User: What is the target, and what does the binder start from?

Advisor: The target is the conjugal transfer protein TrbM from Enterobacterales, possibly just one domain of it. The binder is a nanobody, numbered sequentially along its chain rather than by an antibody scheme.

User: Here is the target: MNNKFLTALLMSILAFSSTYAVADDSDPSVINQSVDANDPCTVFLCMAGKVRGETPSECSGPNKTFFKIVKKKKGKFKPSQTFDARKAFLGNCPSADPKEVSKILSKFGKVR

And the starting nanobody: EVQLVESGGGLVQAGGSLRLSCVASGITLKDRIIAWYRQPPGNERDWVATIFVDITQYADSVKGRFTVSRDNAKNTLYLQMNSLEPEDTATYYCWDRKGEIWGQGTLVTVSS

Folding the sequences together gives this model.
């Protein structure tokens, strides 16, 4: 099939088009493994790599998204609440293996 | 420059198996987020599976039937497809997330 089709589909999918596959479903990244740094499945994958010491440049954004999830009370960092928020965020990725989520949270769930 | 070349597609009866290959040049697959996608005839491209390091993710429709793996010595990604169904008929592509590069695809046809 032609290159025009492939390019157009990738850009539309990345933009989460509403008429055929965009954002009205339960997972706006379902169309393709999203380059969106805020996508829970992308964040899961990148953080699972970080557990293994692998932080490629395309994971810089997704890793920042994970660590930006922080809970504070009166300006004080709350590790347990941060852990729970990060767990909830990763839980928004249905394909995330629970064993891998546990490894991420064990190492990075309470770290600022 | 990154090149991805898929092979191993063909005609197979329902219930059968195929193993697809994606040979990479210009990159080392060990460090990359690489995915399999498929495009059924007349439909949009669907995510199938992703591998990064030893982390794998699968679409619900293929979970338990498809296995992604990598041979680092051959710089080759594999998709083992078992218990094939007519709905698995598609052109299968590998995709390099960092380079946003697609292979040319390999056609899989599953007959009843």
């Amino acid at each position: 099939m032609n290159n025009k089709f492939l390019t157009a589909l990738l850009m539309s999918i990345l933009a989460f088009s509403s008429t055929y596959a965009v954002a009205d479903d339960s997972d706006p990244s379902v169309i393709n493994q999203s380059v969106d740094a805020n996508d829970p499945c992308t964040v899961f994958l990148c953080m699972a790599g970080k557990v293994r010491g692998e932080t490629p440049s395309e994971c810089s954004g997704p890793n920042k998204t994970f660590f930006k999830i922080v809970k504070k009370k009166k300006g004080k960092f709350k590790p347990s609440q941060t852990f729970d928020a990060r767990k909830a965020f990763l839980g928004n990725c249905p394909s995330a293996d629970p064993k891998e989520v546990s490894k991420i949270l064990s190492k990075f769930g309470k770290v600022r | 420059e990154v090149q991805l070349v898929e092979s191993g597609g063909g005609l197979v009866q329902a219930g059968g198996s195929l193993r697809l290959s994606c040979v990479a040049s210009g990159i080392t697959l060990k460090d990359r987020i690489i995915a399999w996608y498929r495009q059924p005839p007349g439909n949009e491209r669907d995510w199938v599976a992703t591998i990064f390091v030893d982390i794998t993710q699968y679409a619900d429709s293929v979970k338990g039937r498809f296995t992604v793996s990598r041979d680092n010595a051959k710089n080759t990604l594999y998709l083992q497809m078992n218990s094939l169904e007519p709905e698995d008929t598609a052109t299968y592509y590998c995709w390099d997330r960092k380079g946003e590069i697609w292979g040319q695809g390999t056609l899989v046809t599953v007959s009843s």

Where is the site?

Advisor: It includes helical target residues such as F44, L45, R52, S57 and E58, with loop residues such as Q33, V35, E54 and S95. All the structures here are predictions, and each effect is computed from them rather than measured.

User: What does T50Y do in the binder's CDR2?

Advisor: Predicted binding is reduced. T50 only grazes target L45, whereas tyrosine rests against it and the pose shifts. The ring may be too bulky to fit without moving the binder. The starting sequence remains the working design.

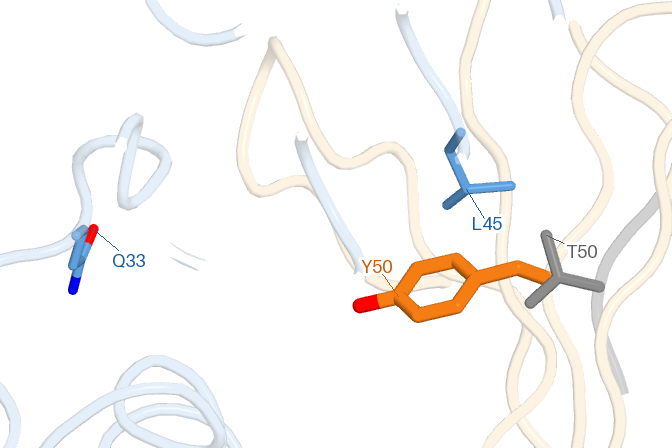
T50Y near target Q33 and L45, with the old side chain gray, the new one orange and target residues blue. Only one of the repeated predictions is pictured each time, with dashes for its possible hydrogen bonds; the text follows the consensus of the predictions, so the two can differ.

User: What about Q57E in CDR2 with W95L in CDR3?

Advisor: The predicted effect is negative. Glutamate keeps the hydrogen bond to target S95 and adds contact with target F44, while leucine loses tryptophan's faint touch on target N32 and V35. A charge beside an aromatic ring or a smaller CDR3 residue could be costly, but the two changes are not separated.

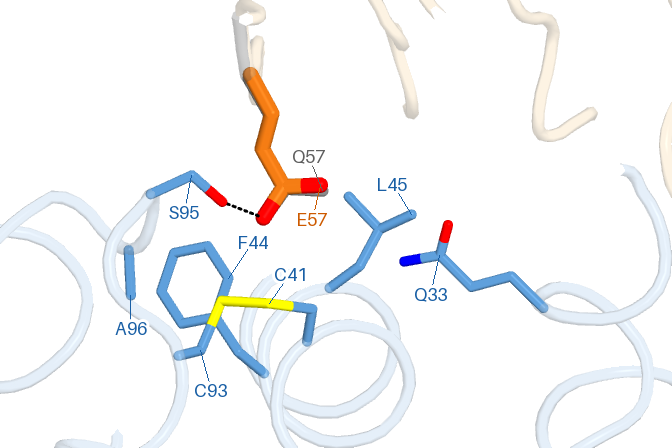
Q57E with target F44, L45 and S95.

User: And F52M in CDR2 with R97Y in CDR3?

Advisor: This design is predicted to bind far worse. Binder F52 lies against target L45, G49, E54 and P56, while binder R97 hydrogen-bonds to the target's S34 backbone and touches its V35 and E58. With both replaced, the model finds no reliable placement, and either loss could be responsible.

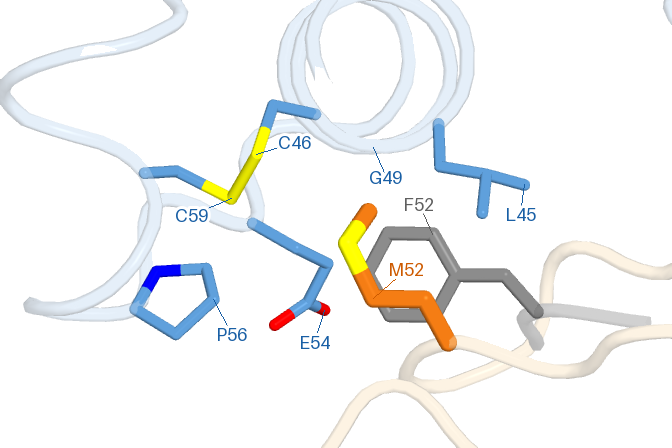
F52M with target L45, G49, E54 and P56.

User: How does I55Y in CDR2 fare?

Advisor: Predicted affinity falls. Isoleucine sits among target F44, L45, A48 and R52. Tyrosine keeps those neighbors and reaches target E100, but the pose moves. This largely nonpolar spot seems to suit the more compact side chain.

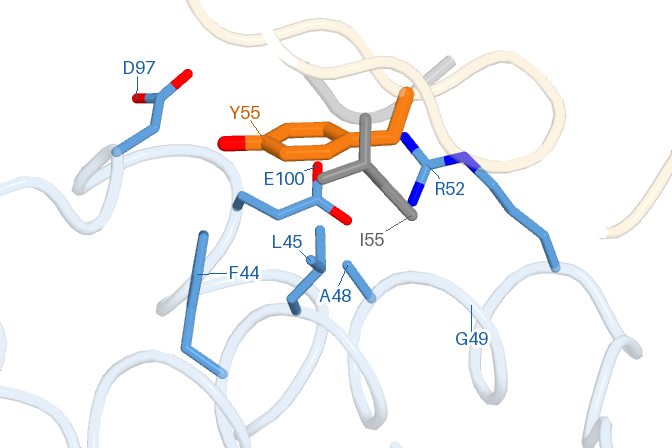
I55Y with target F44, L45, A48, R52 and E100.

User: What happens with I33G in CDR1 and R97G?

Advisor: The pair is predicted to weaken binding greatly. Glycine removes both the isoleucine covering target L45 and the arginine reaching target S34, V35 and E58, and no dependable pose emerges. Lost contacts and looser loops are plausible causes, though neither change is isolated.

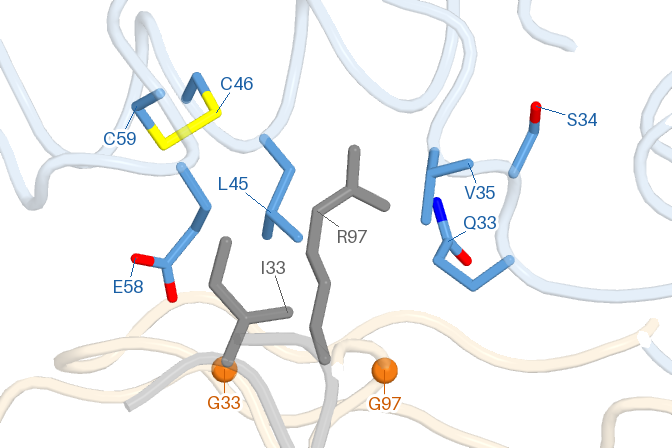
R97G and I33G laid onto the earlier design's pose, with target S34, V35, L45 and E58.

User: What does K98R do in CDR3?

Advisor: Predicted binding is improved, making this the working design. Lysine rests against target E58. Arginine keeps that contact, adds a salt bridge to it and hydrogen-bonds to target S57. Its broad guanidinium group probably reaches both partners more easily in this pose.

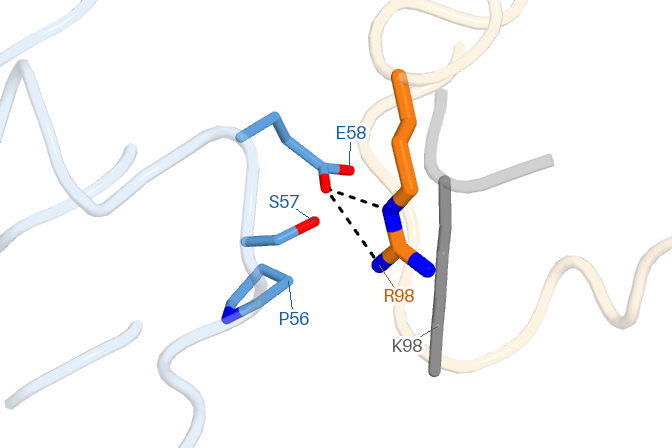
K98R with target P56, S57 and E58.

User: And R32Y in CDR1?

Advisor: Predicted affinity falls sharply. Both side chains only brush target E58, so direct contacts explain little. The pose shifts and binder R97 loses its contact with that glutamate, suggesting that R32 helps through loop shape or nearby positive charge.

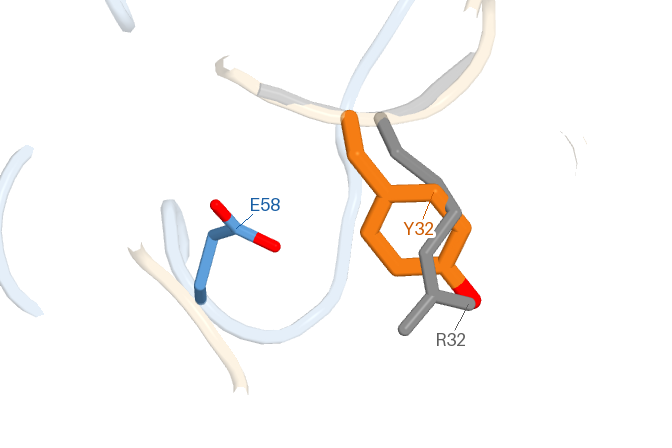
R32Y with target E58.

User: What about V53I in CDR2?

Advisor: Predicted binding is essentially unchanged. Both branched residues lie against target R52 and E54, while binder D54 loses some packing against target R52. The extra carbon brings no evident gain, so valine stays.

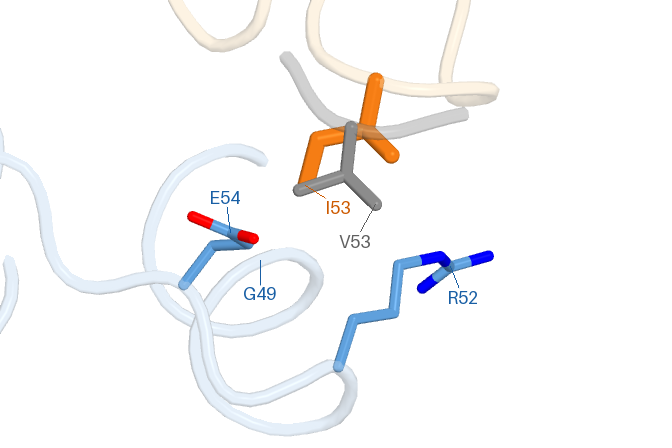
V53I with target G49, R52 and E54.

User: How do Q57L and R97H do together?

Advisor: The predicted effect is about neutral, and the working design stays as it is. Leucine keeps glutamine's contacts with target F44 and L45 and still touches target S95, without the hydrogen bond. Histidine keeps arginine's contact with target E58 but loses target S34. Both changes could be minor, or they could cancel.

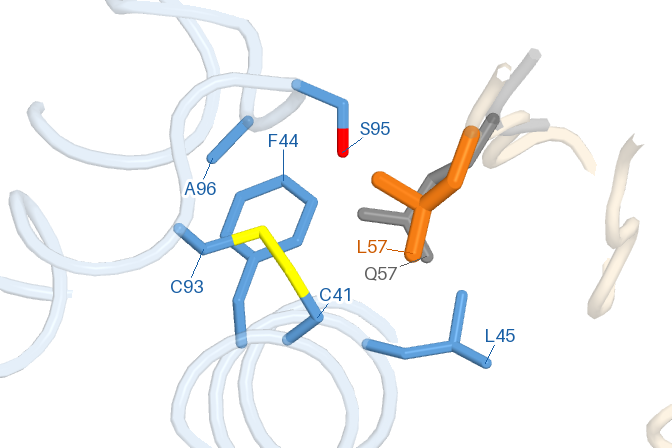
Q57L with target F44, L45 and S95.

User: And Q57L alone?

Advisor: It is predicted to strengthen binding and joins R98 in the working design. A nonpolar side chain against target F44 and L45 seems worth more than the hydrogen bond to target S95. The shifted pose also gives binder R97 a salt bridge with target D36. By comparison, R97H appears to cancel this gain in the paired design.

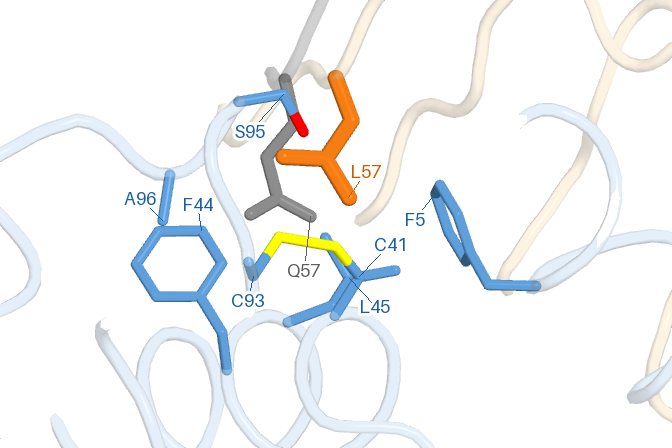
Q57L with target C41, F44, L45 and S95.

User: What does F52T do?

Advisor: Predicted binding is greatly reduced. The binder's phenylalanine now covers target L45, G49, P56 and C59, and with threonine the model cannot settle on a pose. A small polar residue presumably leaves too much of this nonpolar surface uncovered.

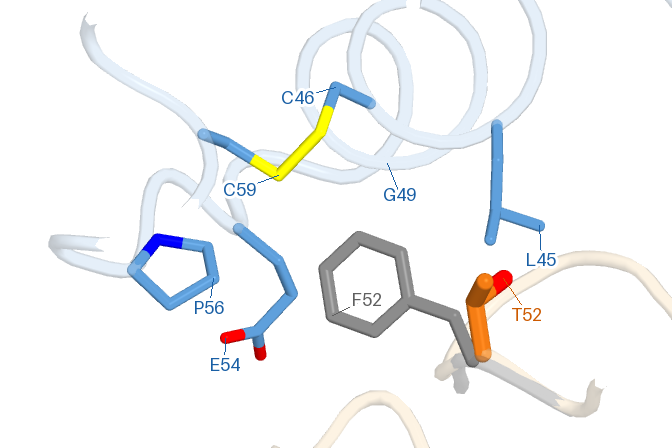
F52T laid onto the earlier design's pose, with target L45, G49, P56 and C59.

User: What about A35I in CDR1 with R98V?

Advisor: The predicted effect is strongly negative. Neither residue at binder position 35 has a lasting target contact. Valine still touches target E58 but cannot form arginine's salt bridge, and binder R97 loses its bridge to target D36. Lost charge pairing may matter, as may crowding within the nanobody from isoleucine.

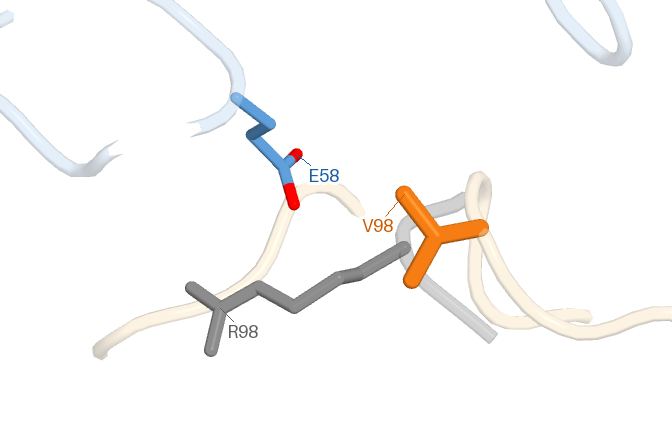
R98V with target E58, the old binder laid onto the new pose.

User: And D31N in CDR1?

Advisor: Predicted affinity holds about level. Aspartate sits near the like charge of target E54, and asparagine replaces that pairing with a hydrogen bond. However, the pose shifts and binder R97 loses packing against target D36, perhaps offsetting the local gain. D31 stays.

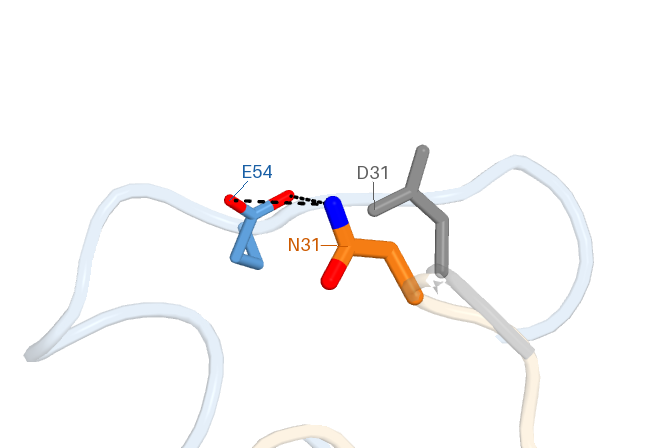
D31N with target E54.

User: What happens with V53L and R98K?

Advisor: This design is predicted to bind far better and becomes the working design, keeping L57. Leucine touches target E54 but leaves target R52. Lysine gives up the salt bridge to target E58, stays against it and hydrogen-bonds to target S57. In the shifted pose, binder T50 hydrogen-bonds to target Q33, and binder R97 trades target D36 for hydrogen bonds to the target's S34 and V35 backbone.

The gain may come from this reseating, and neither change can be credited alone. Arginine's earlier advantage at binder position 98 may depend on its surroundings.

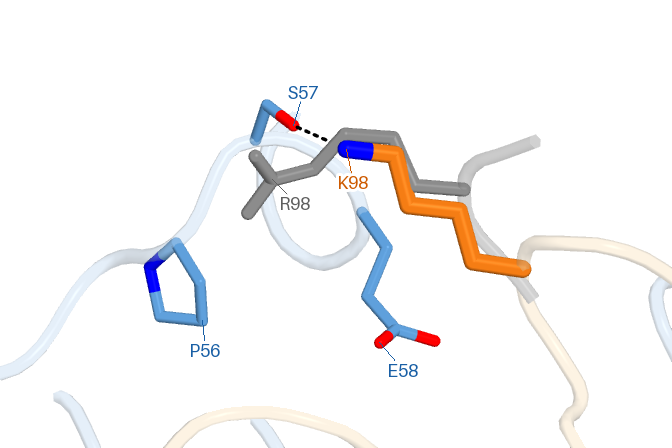
R98K with target P56, S57 and E58.

User: How does D54Y in CDR2 fare?

Advisor: It is predicted to weaken binding. Aspartate forms a salt bridge with target R52. Tyrosine instead lies against target E54 and P56 and hydrogen-bonds to the target's T55 backbone, in a different pose. The charge pair probably helps position CDR2.

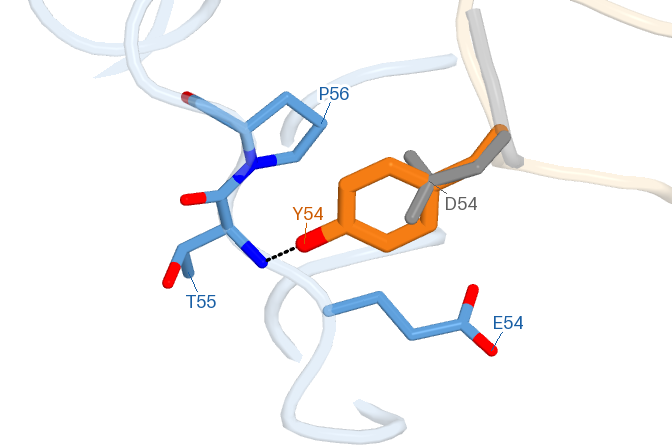
D54Y with target E54, T55 and P56, the old binder laid onto the new pose.

User: And I33H?

Advisor: Predicted affinity drops steeply. Isoleucine contacts target L45 and E58, and its backbone hydrogen-bonds to that glutamate. Histidine keeps only target L45, with the binder placed differently. A flat, polar ring seems a poor substitute for the branched hydrocarbon.

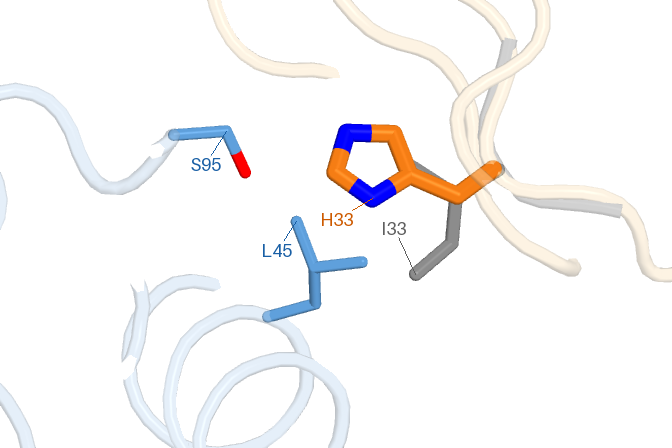
I33H with target L45 and S95, the old binder laid onto the new pose.

User: What does L57D do?

Advisor: Predicted binding is much reduced. Leucine nestles against target C41, F44, L45 and S95. With aspartate the binder takes another pose, leaving the new charge near the acidic target residues D97 and E100. This fits a preference for a nonpolar side chain here, as Q57L suggests.

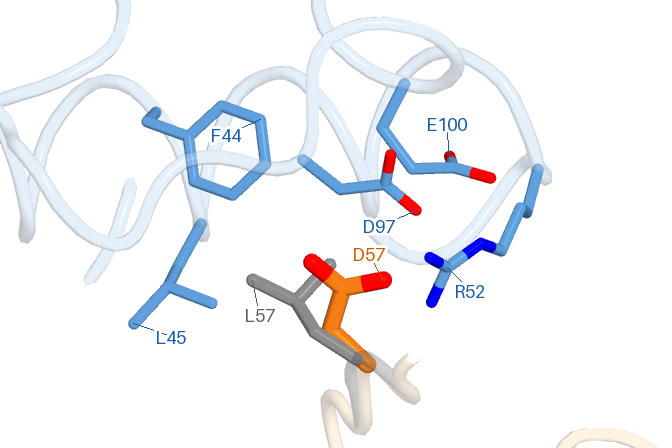
L57D with target F44, L45, D97 and E100, the old binder laid onto the new pose.

User: What about F52I?

Advisor: The design is predicted to bind far worse. Phenylalanine spans target L45, P56 and C59, while isoleucine yields no trustworthy pose. Being hydrophobic is apparently not enough. Together with the threonine and methionine designs, this points to the ring's size and flat shape.

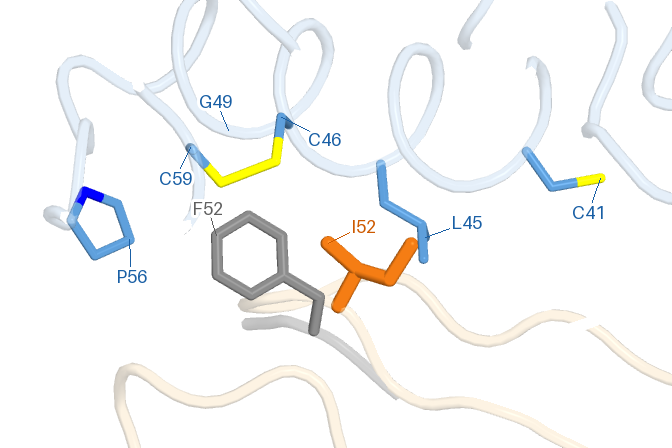
F52I laid onto the earlier design's pose, with target L45, P56 and C59.

User: And E100T in the binder's CDR3?

Advisor: The predicted effect is large and negative. Glutamate rests against target V35, which threonine does not steadily reach. Binder I33 and T50 also lose their hydrogen bonds to target E58 and Q33, although CDR2 gains some packing. The glutamate may support the surrounding loops, since its own contact hardly explains so large an effect.

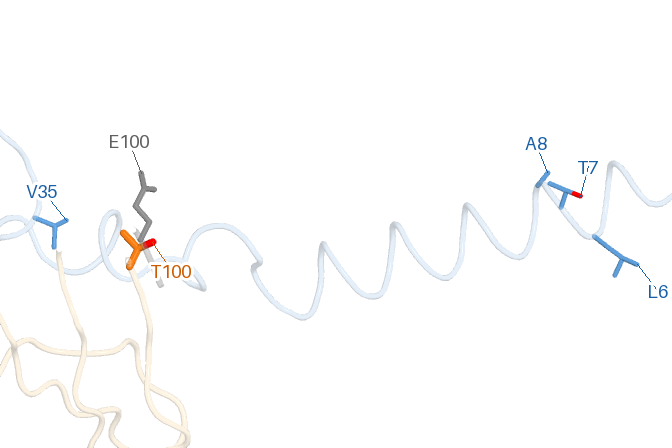
E100T with target L6, T7, A8 and V35.

User: Which design is best overall?

Advisor: The one carrying V53L and Q57L, with position 98 back at its original lysine. It is predicted to bind far better than the start, with a confidently modelled interface.

Its sequence is: EVQLVESGGGLVQAGGSLRLSCVASGITLKDRIIAWYRQPPGNERDWVATIFLDITLYADSVKGRFTVSRDNAKNTLYLQMNSLEPEDTATYYCWDRKGEIWGQGTLVTVSS

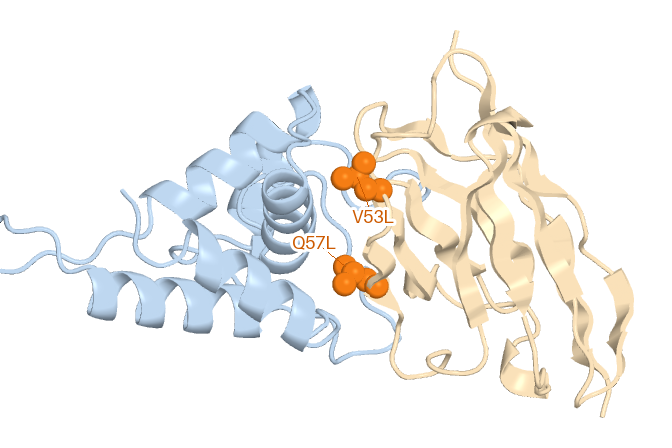
The final complex, with the target pale blue, the binder pale orange and side chains that differ from the start as orange spheres.

User: What does this target want from a binder?

Advisor: The predictions favor nonpolar cover around target F44 and L45: an aromatic ring at binder position 52 and aliphatic side chains at I33, I55 and L57. Binder L53 lies at the edge, favored together with K98.

Around that core they favor matched polar partners. Binder D54 pairs with target R52, and a small binder T50 hydrogen-bonds to target Q33. Binder R97 reaches the target's S34 and V35 backbone and its E58, while a long basic residue at binder position 98 meets target S57 and E58. Binder R32 and E100 are worth keeping despite their sparse contacts.

The predictions argue against losing the binder's ring at 52, putting an acid at its position 57 or histidine at 33, and placing tyrosine at 50, 54 or 55. An added contact often fails to help when the rest of the binder has to move to make it.